Q: What surface does this minibinder cover? The target is a ProQ/FINO family protein from an unclassified Thiothrix, possibly a single domain.

Target: MRYTFCMDKKRPILTLKRTRTSDTPVTVPVAEPSVEATTAKQEASRLSDQASCQLAEWLGEHSAVWRDFLPLRIGVIEDVYALLAVHGVQERWSKRVIHKTLRWHTSRTRYWERLMQGGVRFGLDGQVSGMVTARQRHTARQAMRGRQHWL

Starting binder: DSELEELLKELDKLEKKRMKLMANEDINDEIFDKLKELFEKIKKLIVKFEKLEKKYKKSPSISESEKKMLKKIKEKVQFNFDFFSIIFRP

Here is the predicted structure of the unmutated complex.
């Protein structure tokens, strides 16, 4: 799996960049709930990212289409649910994590580079379903020209 | 300022914000939430554009400047909608 974000997250999770003991309120008289809510939000985001990394890796293990960043069929979210159900793990990841994982995948440089090449779209099982249109290929090409740094 | 100029200004602002958000090396939940807000905004701008396009095309006195602006706005809304569709798959 070549997710730069996930590869960076496989190191020890003790990242102090954004949560370095900031759960220690200085002298907040009656605003303690806002500090606790911020810390809980940061921890939930970290757990969600970790879950998405696990799902992305799992999808790469179970679909060559996903693993190789081939163009995905429109409506591929249903293929994700179907693949999870076939393996009996439909409750392992939340709907939010599944959608986040798909957004991560479709926002990657490698996926957009593949869209520029055009051709057919695939379901996760390898079935051909639809095509990358000339309009979609143009959109990917134009976006790639303007980007400074995508992951 | 014409209605077309206002719409073009809104689109330019949206595009600048989109490009800044996409330039981040670490696209986290907060950045995706902001991108989703822009996607919802582009959907609204498309509705505004369609109404304006119908108004201007019914007028036989549409200027060449207005025709060029309509074409530019159409291209911008189409590109931005397609961009977000690649990411979010509505």
């Amino acid at each position: 799996m070549r997710y730069t974000f996930c590869m960076d997250k496989k190191r020890p999770i003790l990242t102090l960049k954004r949560t370095r003991t900031s759960d220690t309120p200085v002298t907040v008289p009656v605003a303690e709930p806002s500090v606790e809510a911020t810390t809980a939000k940061q921890e939930a985001s970290r757990l969600s990212d970790q879950a998405s990394c696990q799902l992305a890796e799992w999808l790469g293990e179970h679909s060559a289409v996903w693993r190789d960043f081939l163009p995905l069929r429109i409506g591929v979210i249903e293929d994700v649910y179907a693949l999870l159900a076939v393996h009996g793990v439909q409750e392992r990841w939340s709907k939010r994590v599944i959608h986040k994982t798909l957004r991560w995948h479709t926002s990657r440089t490698r996926y957009w580079e593949r869209l520029m090449q055009g051709g057919v779209r695939f379901g996760l099982d390898g079935q051909v379903s639809g095509m990358v249109t000339a309009r979609q290929r143009h959109t990917a090409r134009q976006a790639m020209r303007g980007r400074q740094h995508w992951l | 300022d014409s209605e077309l100029e206002e719409l073009l200004k809104e689109l330019d602002k949206l595009e600048k914000k989109r490009m800044k958000l996409m330039a981040n090396e670490d696209i986290n939940d907060e950045i995706f939430d902001k991108l989703k807000e822009l996607f919802e905004k582009i959907k609204k701008l498309i509705v505004k554009f369609e109404k304006l396009e119908k108004k201007y095309k019914k007028s036989p006195s549409i200027s060449e400047s207005e025709k060029k602006m309509l074409k530019k706005i159409k291209e911008k809304v189409q590109f931005n909608f397609d961009f977000f569709s690649i990411i979010f798959r509505p």

A: A largely helical face, where lysine and arginine side chains lie among tryptophans. All structures and outcomes here are computed rather than measured, so real binding may differ.

Q: What do the binder mutations M19->E, K34->E and P90->F do?

A: They are predicted to strengthen binding, and this variant becomes the working design. P90 has no lasting contact, whereas F90 rests against target I77, H99, L102 and R103 and forms backbone hydrogen bonds with V76 and I77. Positions 19 and 34 stay unengaged, so the anchored terminus probably explains the gain.

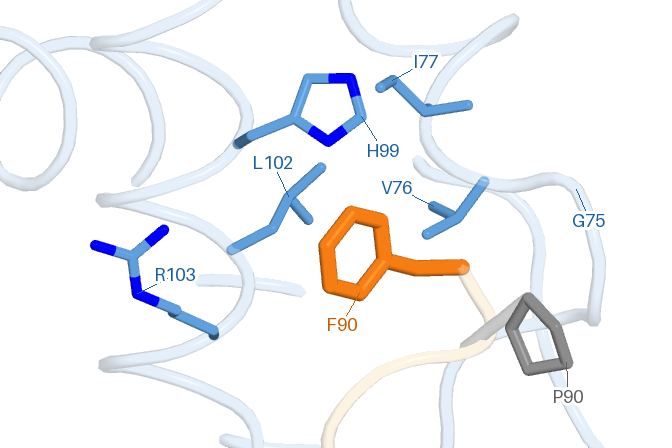
P90->F with target G75, V76, I77, H99, L102 and R103, the old binder overlaid on the new pose (old side chain gray, new orange, target blue). In every panel, a dashed line is a polar contact in that particular model; the discussion ignores those that don't recur across predictions.

Q: And adding E15->H, N28->S and F32->D?

A: The variant ranks higher, so all three join the working design. In helix 2, F32 lies against target R103, W104 and S107; D32 instead meets K100 and forms a salt bridge with R103, plausibly suiting this basic patch. H15 gains target W150, S28 grazes D49 and K100, and the binder shifts, so credit cannot be assigned.

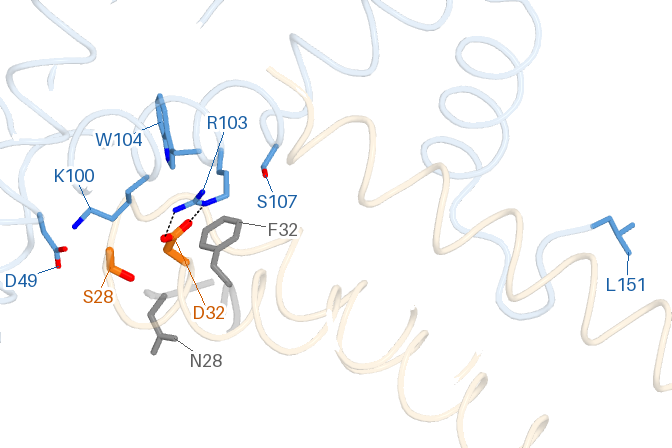
F32->D and N28->S with target D49, K100, R103 and W104.

Q: What about Q78->E, F79->A and I87->M?

A: This ranks lower and is dropped. In helix 3, A79 loses the ring's contacts with target T139, Q142, A143 and W150, while M87 exchanges target R103 for S107. Either loss could matter; E78 only brushes target R135.

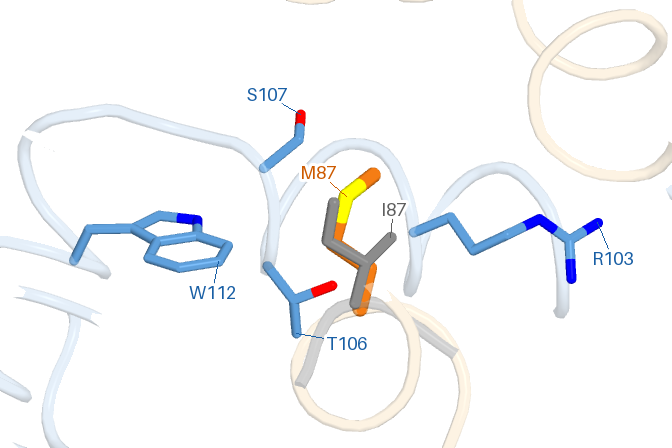
I87->M with target R103, T106, S107 and W112.

Q: H15->D, E25->W and I87->H?

A: Together they are predicted to be very damaging. D15 loses target W150, and H87 loses W112. In the loop, W25 adds packing but gives up the salt bridge to target R108.

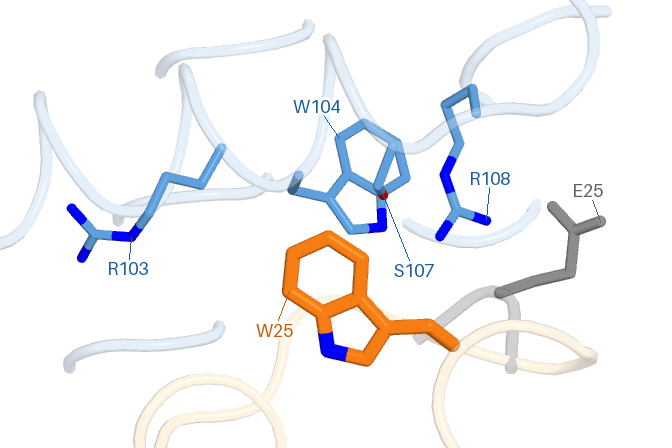
E25->W with target R103, W104, S107 and R108.

Q: How do D32->Y, Q78->A and F90->R fare?

A: They rank far worse. Y32 cannot form the salt bridge to target R103, and A78 barely reaches R135. R90 loses the terminal contacts, perhaps because its charge suits a partly hydrophobic site beside target R103 poorly.

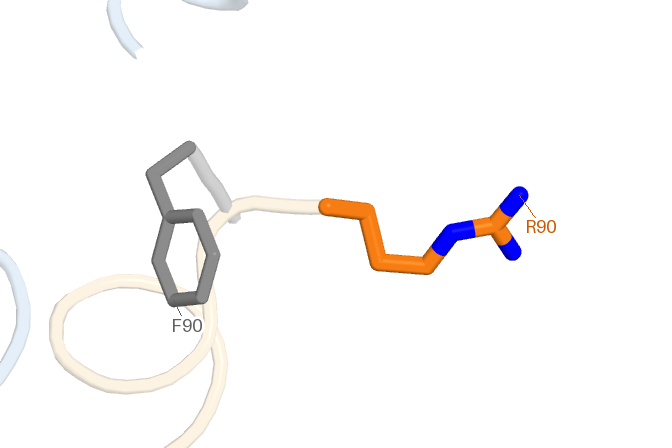
F90->R, with the old binder overlaid on the new pose.

Q: K76->G, Q78->E and F83->L?

A: These are predicted to be tolerated, leaving the working design unchanged. L83 keeps target W112 and A143 and adds T139, suggesting that a ring is unnecessary here. G76 mostly releases target W150, and E78 skims R135.

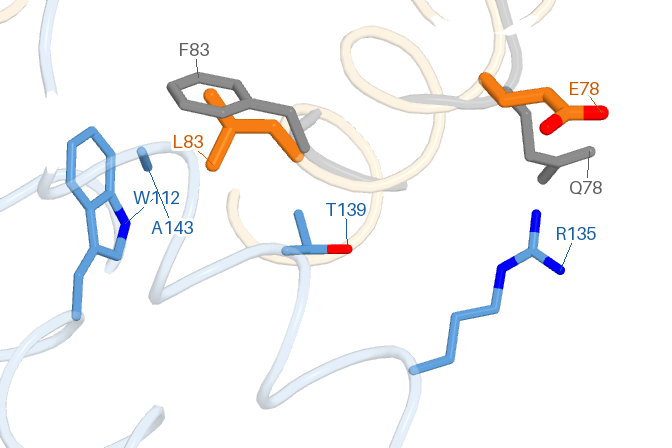
F83->L and Q78->E with target W112, R135, T139 and A143.

Q: What happens with E25->K, D29->Y and F90->I?

A: The variant is predicted to bind far worse. It cannot be placed reliably, so its contacts are unknown. Removing the acids that pair with target R108, R96 and K100 is a plausible cause, though the terminal anchor changes too.

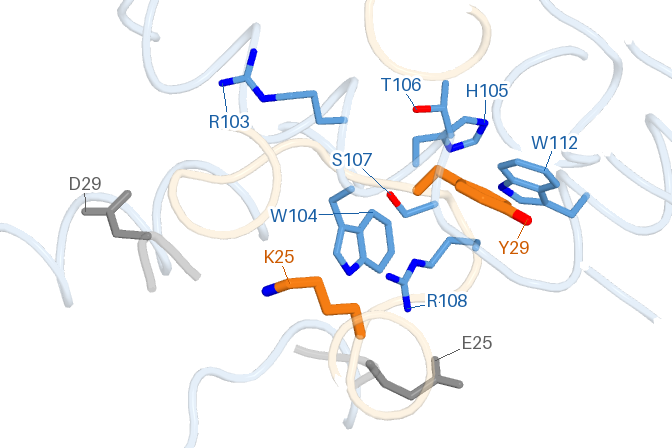
D29->Y and E25->K overlaid on the earlier pose, with target R103, W104 and R108.

Q: L11->I, D32->E and F79->R?

A: This ranks much lower, with no dependable pose. L11 only grazes target W150, whereas D32 pairs with target R103 and F79 lies against A143 and W150. A longer acid or a charge replacing the ring might disrupt those contacts.

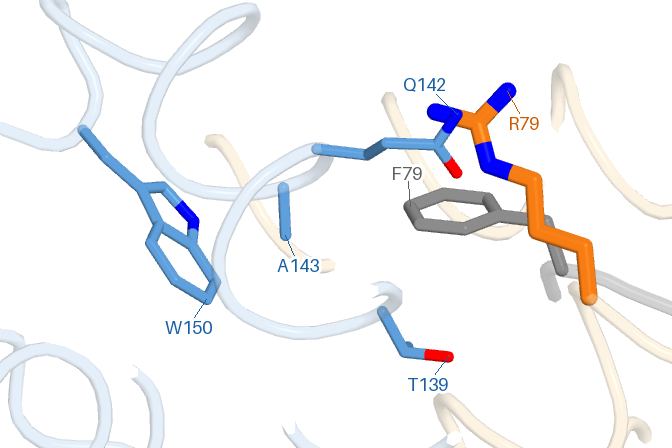
F79->R with target T139, Q142, A143 and W150.

Q: And D26->E, Q78->F and F90->Y?

A: The ranking is about level, and none is kept. Y90 preserves the terminal contacts and adds hydrogen bonds to target H99 and R103, without evident benefit. Position 26 still skims target W104, and 78 remains unengaged.

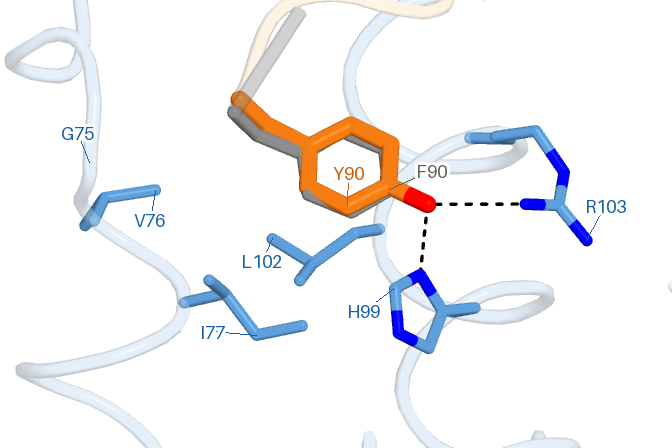
F90->Y with target I77, H99, L102 and R103.

Q: What of E25->D, D32->G and I87->K?

A: They are predicted to weaken binding greatly. The shorter D25 loses target W104 and R108, suggesting that reach matters alongside charge. G32 forfeits the salt bridge to target R103, and K87 trades packing against R103 and W112 for a hydrogen bond to S107.

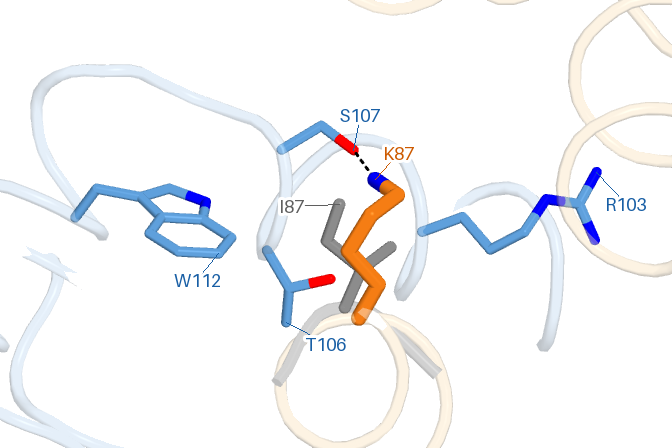
I87->K with target R103, T106, S107 and W112.

Q: F79->A, F83->Y and F90->V?

A: The set is predicted to be tolerated, but is not adopted. Y83 retains target W112 and A143. V90 loses the backbone hydrogen bonds yet settles against target L72, V76, L102 and T106. A79 again loses its contacts, so that ring seems dispensable in this combination.

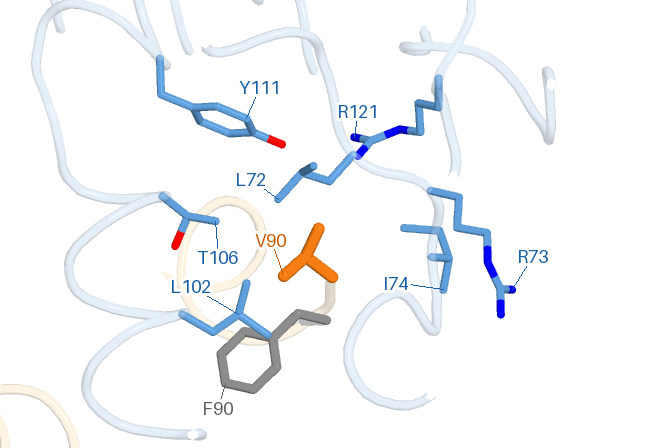
F90->V with target L72, L102 and T106.

Q: How about D29->E, K72->F and F83->W?

A: That variant ranks worse. E29 keeps the salt bridges to target R96 and K100, and F72 hardly reaches the target. W83 holds target W112 but loses A143, perhaps through excess bulk; binder I27 also loses target C53 and T101.

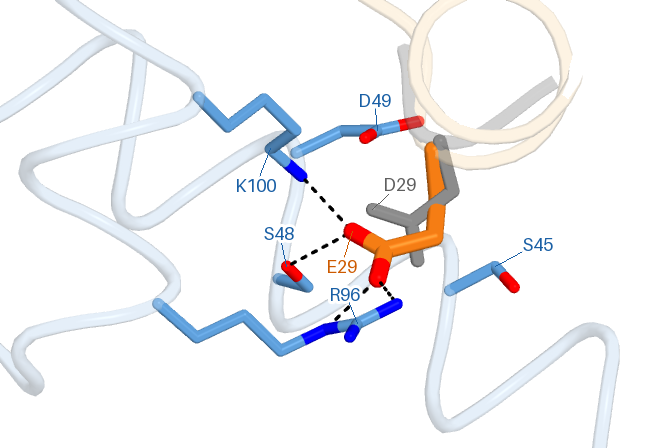
D29->E with target S45, S48, D49, R96 and K100.

Q: N24->S, I27->M and N80->Q?

A: Binding is predicted to weaken. I27 nestles among target S52, C53, T101 and W104, while M27 keeps only W104, suggesting that the branched shape fits better. S24 also loses a backbone hydrogen bond to target R108, and Q80 loses W150.

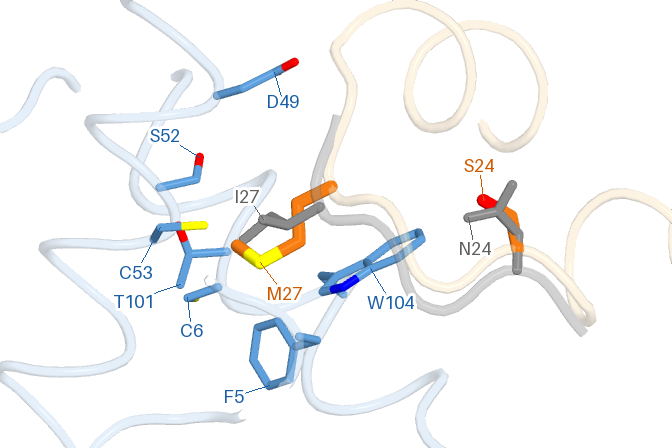
I27->M and N24->S with target S52, C53, T101 and W104.

Q: What follows from L11->I, R18->E and E30->S?

A: A far lower ranking, and no trustworthy pose. The contacts do not explain it, since these positions scarcely meet the target in the working design.

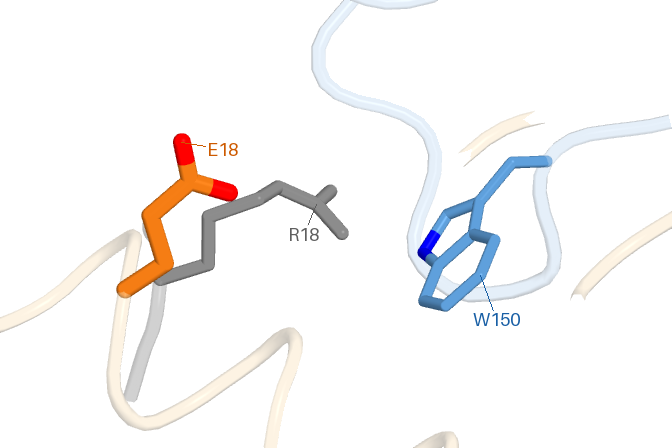
R18->E overlaid on the earlier pose, with target W150.

Q: K36->Y, F83->Y and F88->Q?

A: These are predicted to be damaging. Y36 removes a like charge near target R103, and Y83 gains a hydrogen bond to R147, but Q88 leaves R103 for target R73, I74 and G75 as the binder shifts. Since Y83 appears in a tolerated variant, the other mutations are likelier causes.

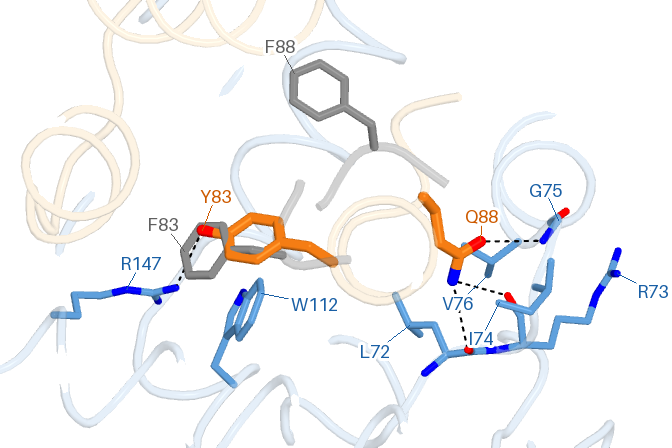
F83->Y and F88->Q with target R73, I74, G75, W112 and R147.

Q: And E25->D, K76->D and D82->E?

A: The variant ranks far lower, and its placement is uncertain. The original residues pair with target R108, lean on W150 and pair with R135, respectively; any of these interactions could be disturbed.

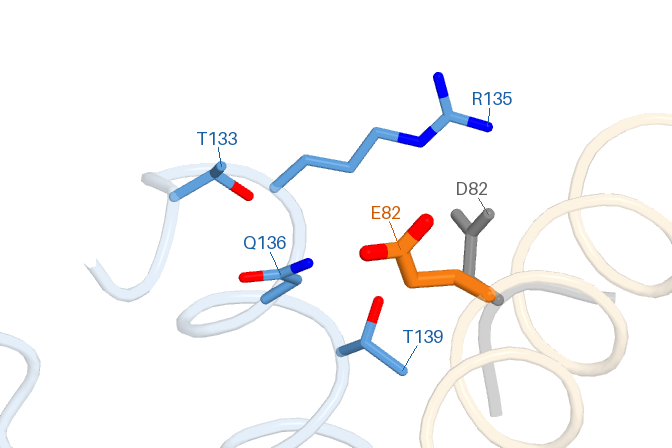
D82->E overlaid on the earlier pose, with target R135, Q136 and T139.

Q: E25->I, D82->A and I87->V?

A: This is predicted to bind much worse. I25 and A82 cannot maintain the salt bridges to target R108 and R135. The smaller V87 keeps its backbone hydrogen bond to target T106 but no longer packs against R103 or W112.

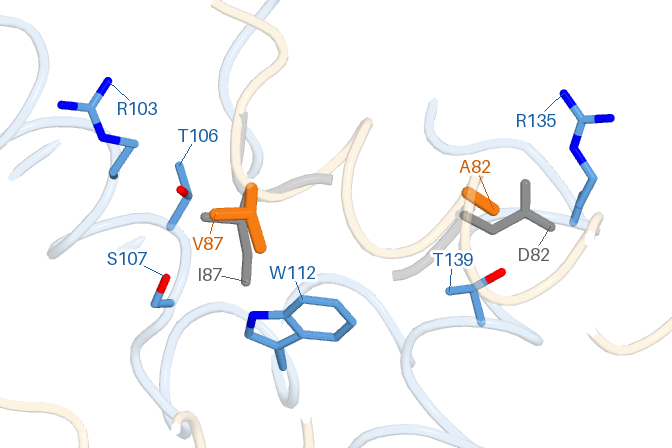
I87->V and D82->A with target R103, T106, W112 and R135.

Q: What about H15->Q, I87->F and F88->Y?

A: They rank lower. Q15 loses target W150, and F87 leaves R103 and W112 for S107, while Y88 stays against R103. The binder shifts, possibly to accommodate the ring at 87.

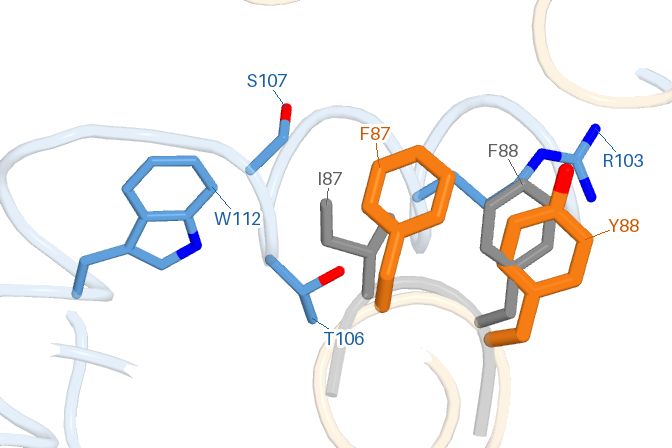
I87->F and F88->Y with target R103, T106, S107 and W112.

Q: Which design ranks best overall?

A: The one carrying E15->H, M19->E, N28->S, F32->D, K34->E and P90->F. It ranks far above the start, with a confidently predicted interface.

Final binder: DSELEELLKELDKLHKKREKLMANEDISDEIDDELKELFEKIKKLIVKFEKLEKKYKKSPSISESEKKMLKKIKEKVQFNFDFFSIIFRF

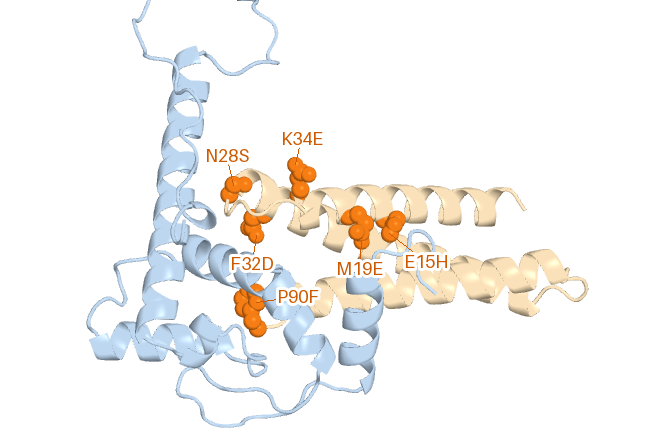
The final complex, with the target pale blue, the binder pale orange and mutated side chains as orange spheres.

Q: What does this target want from a binder?

A: The predictions favor hydrophobic anchors with well-placed acids, though no mutation is assessed alone. Binder E25 pairs with target R108, D29 with R96 and K100, D32 with R103, and D82 with R135.

For packing, they favor isoleucine at binder 27, against target W104, and at 87, against W112, plus F88 against target R103 and H15 against W150. Binder 83 accepts phenylalanine, leucine or, in one combination, tyrosine. Position 90 suits phenylalanine or tyrosine near target I77 and L102, with valine tolerated through different contacts.

They argue against removing or resizing those acids, placing a positive charge at 87 or 90, and replacing I87 even with another hydrophobic residue. Every variant that alters binder E25 or I87 ranks lower.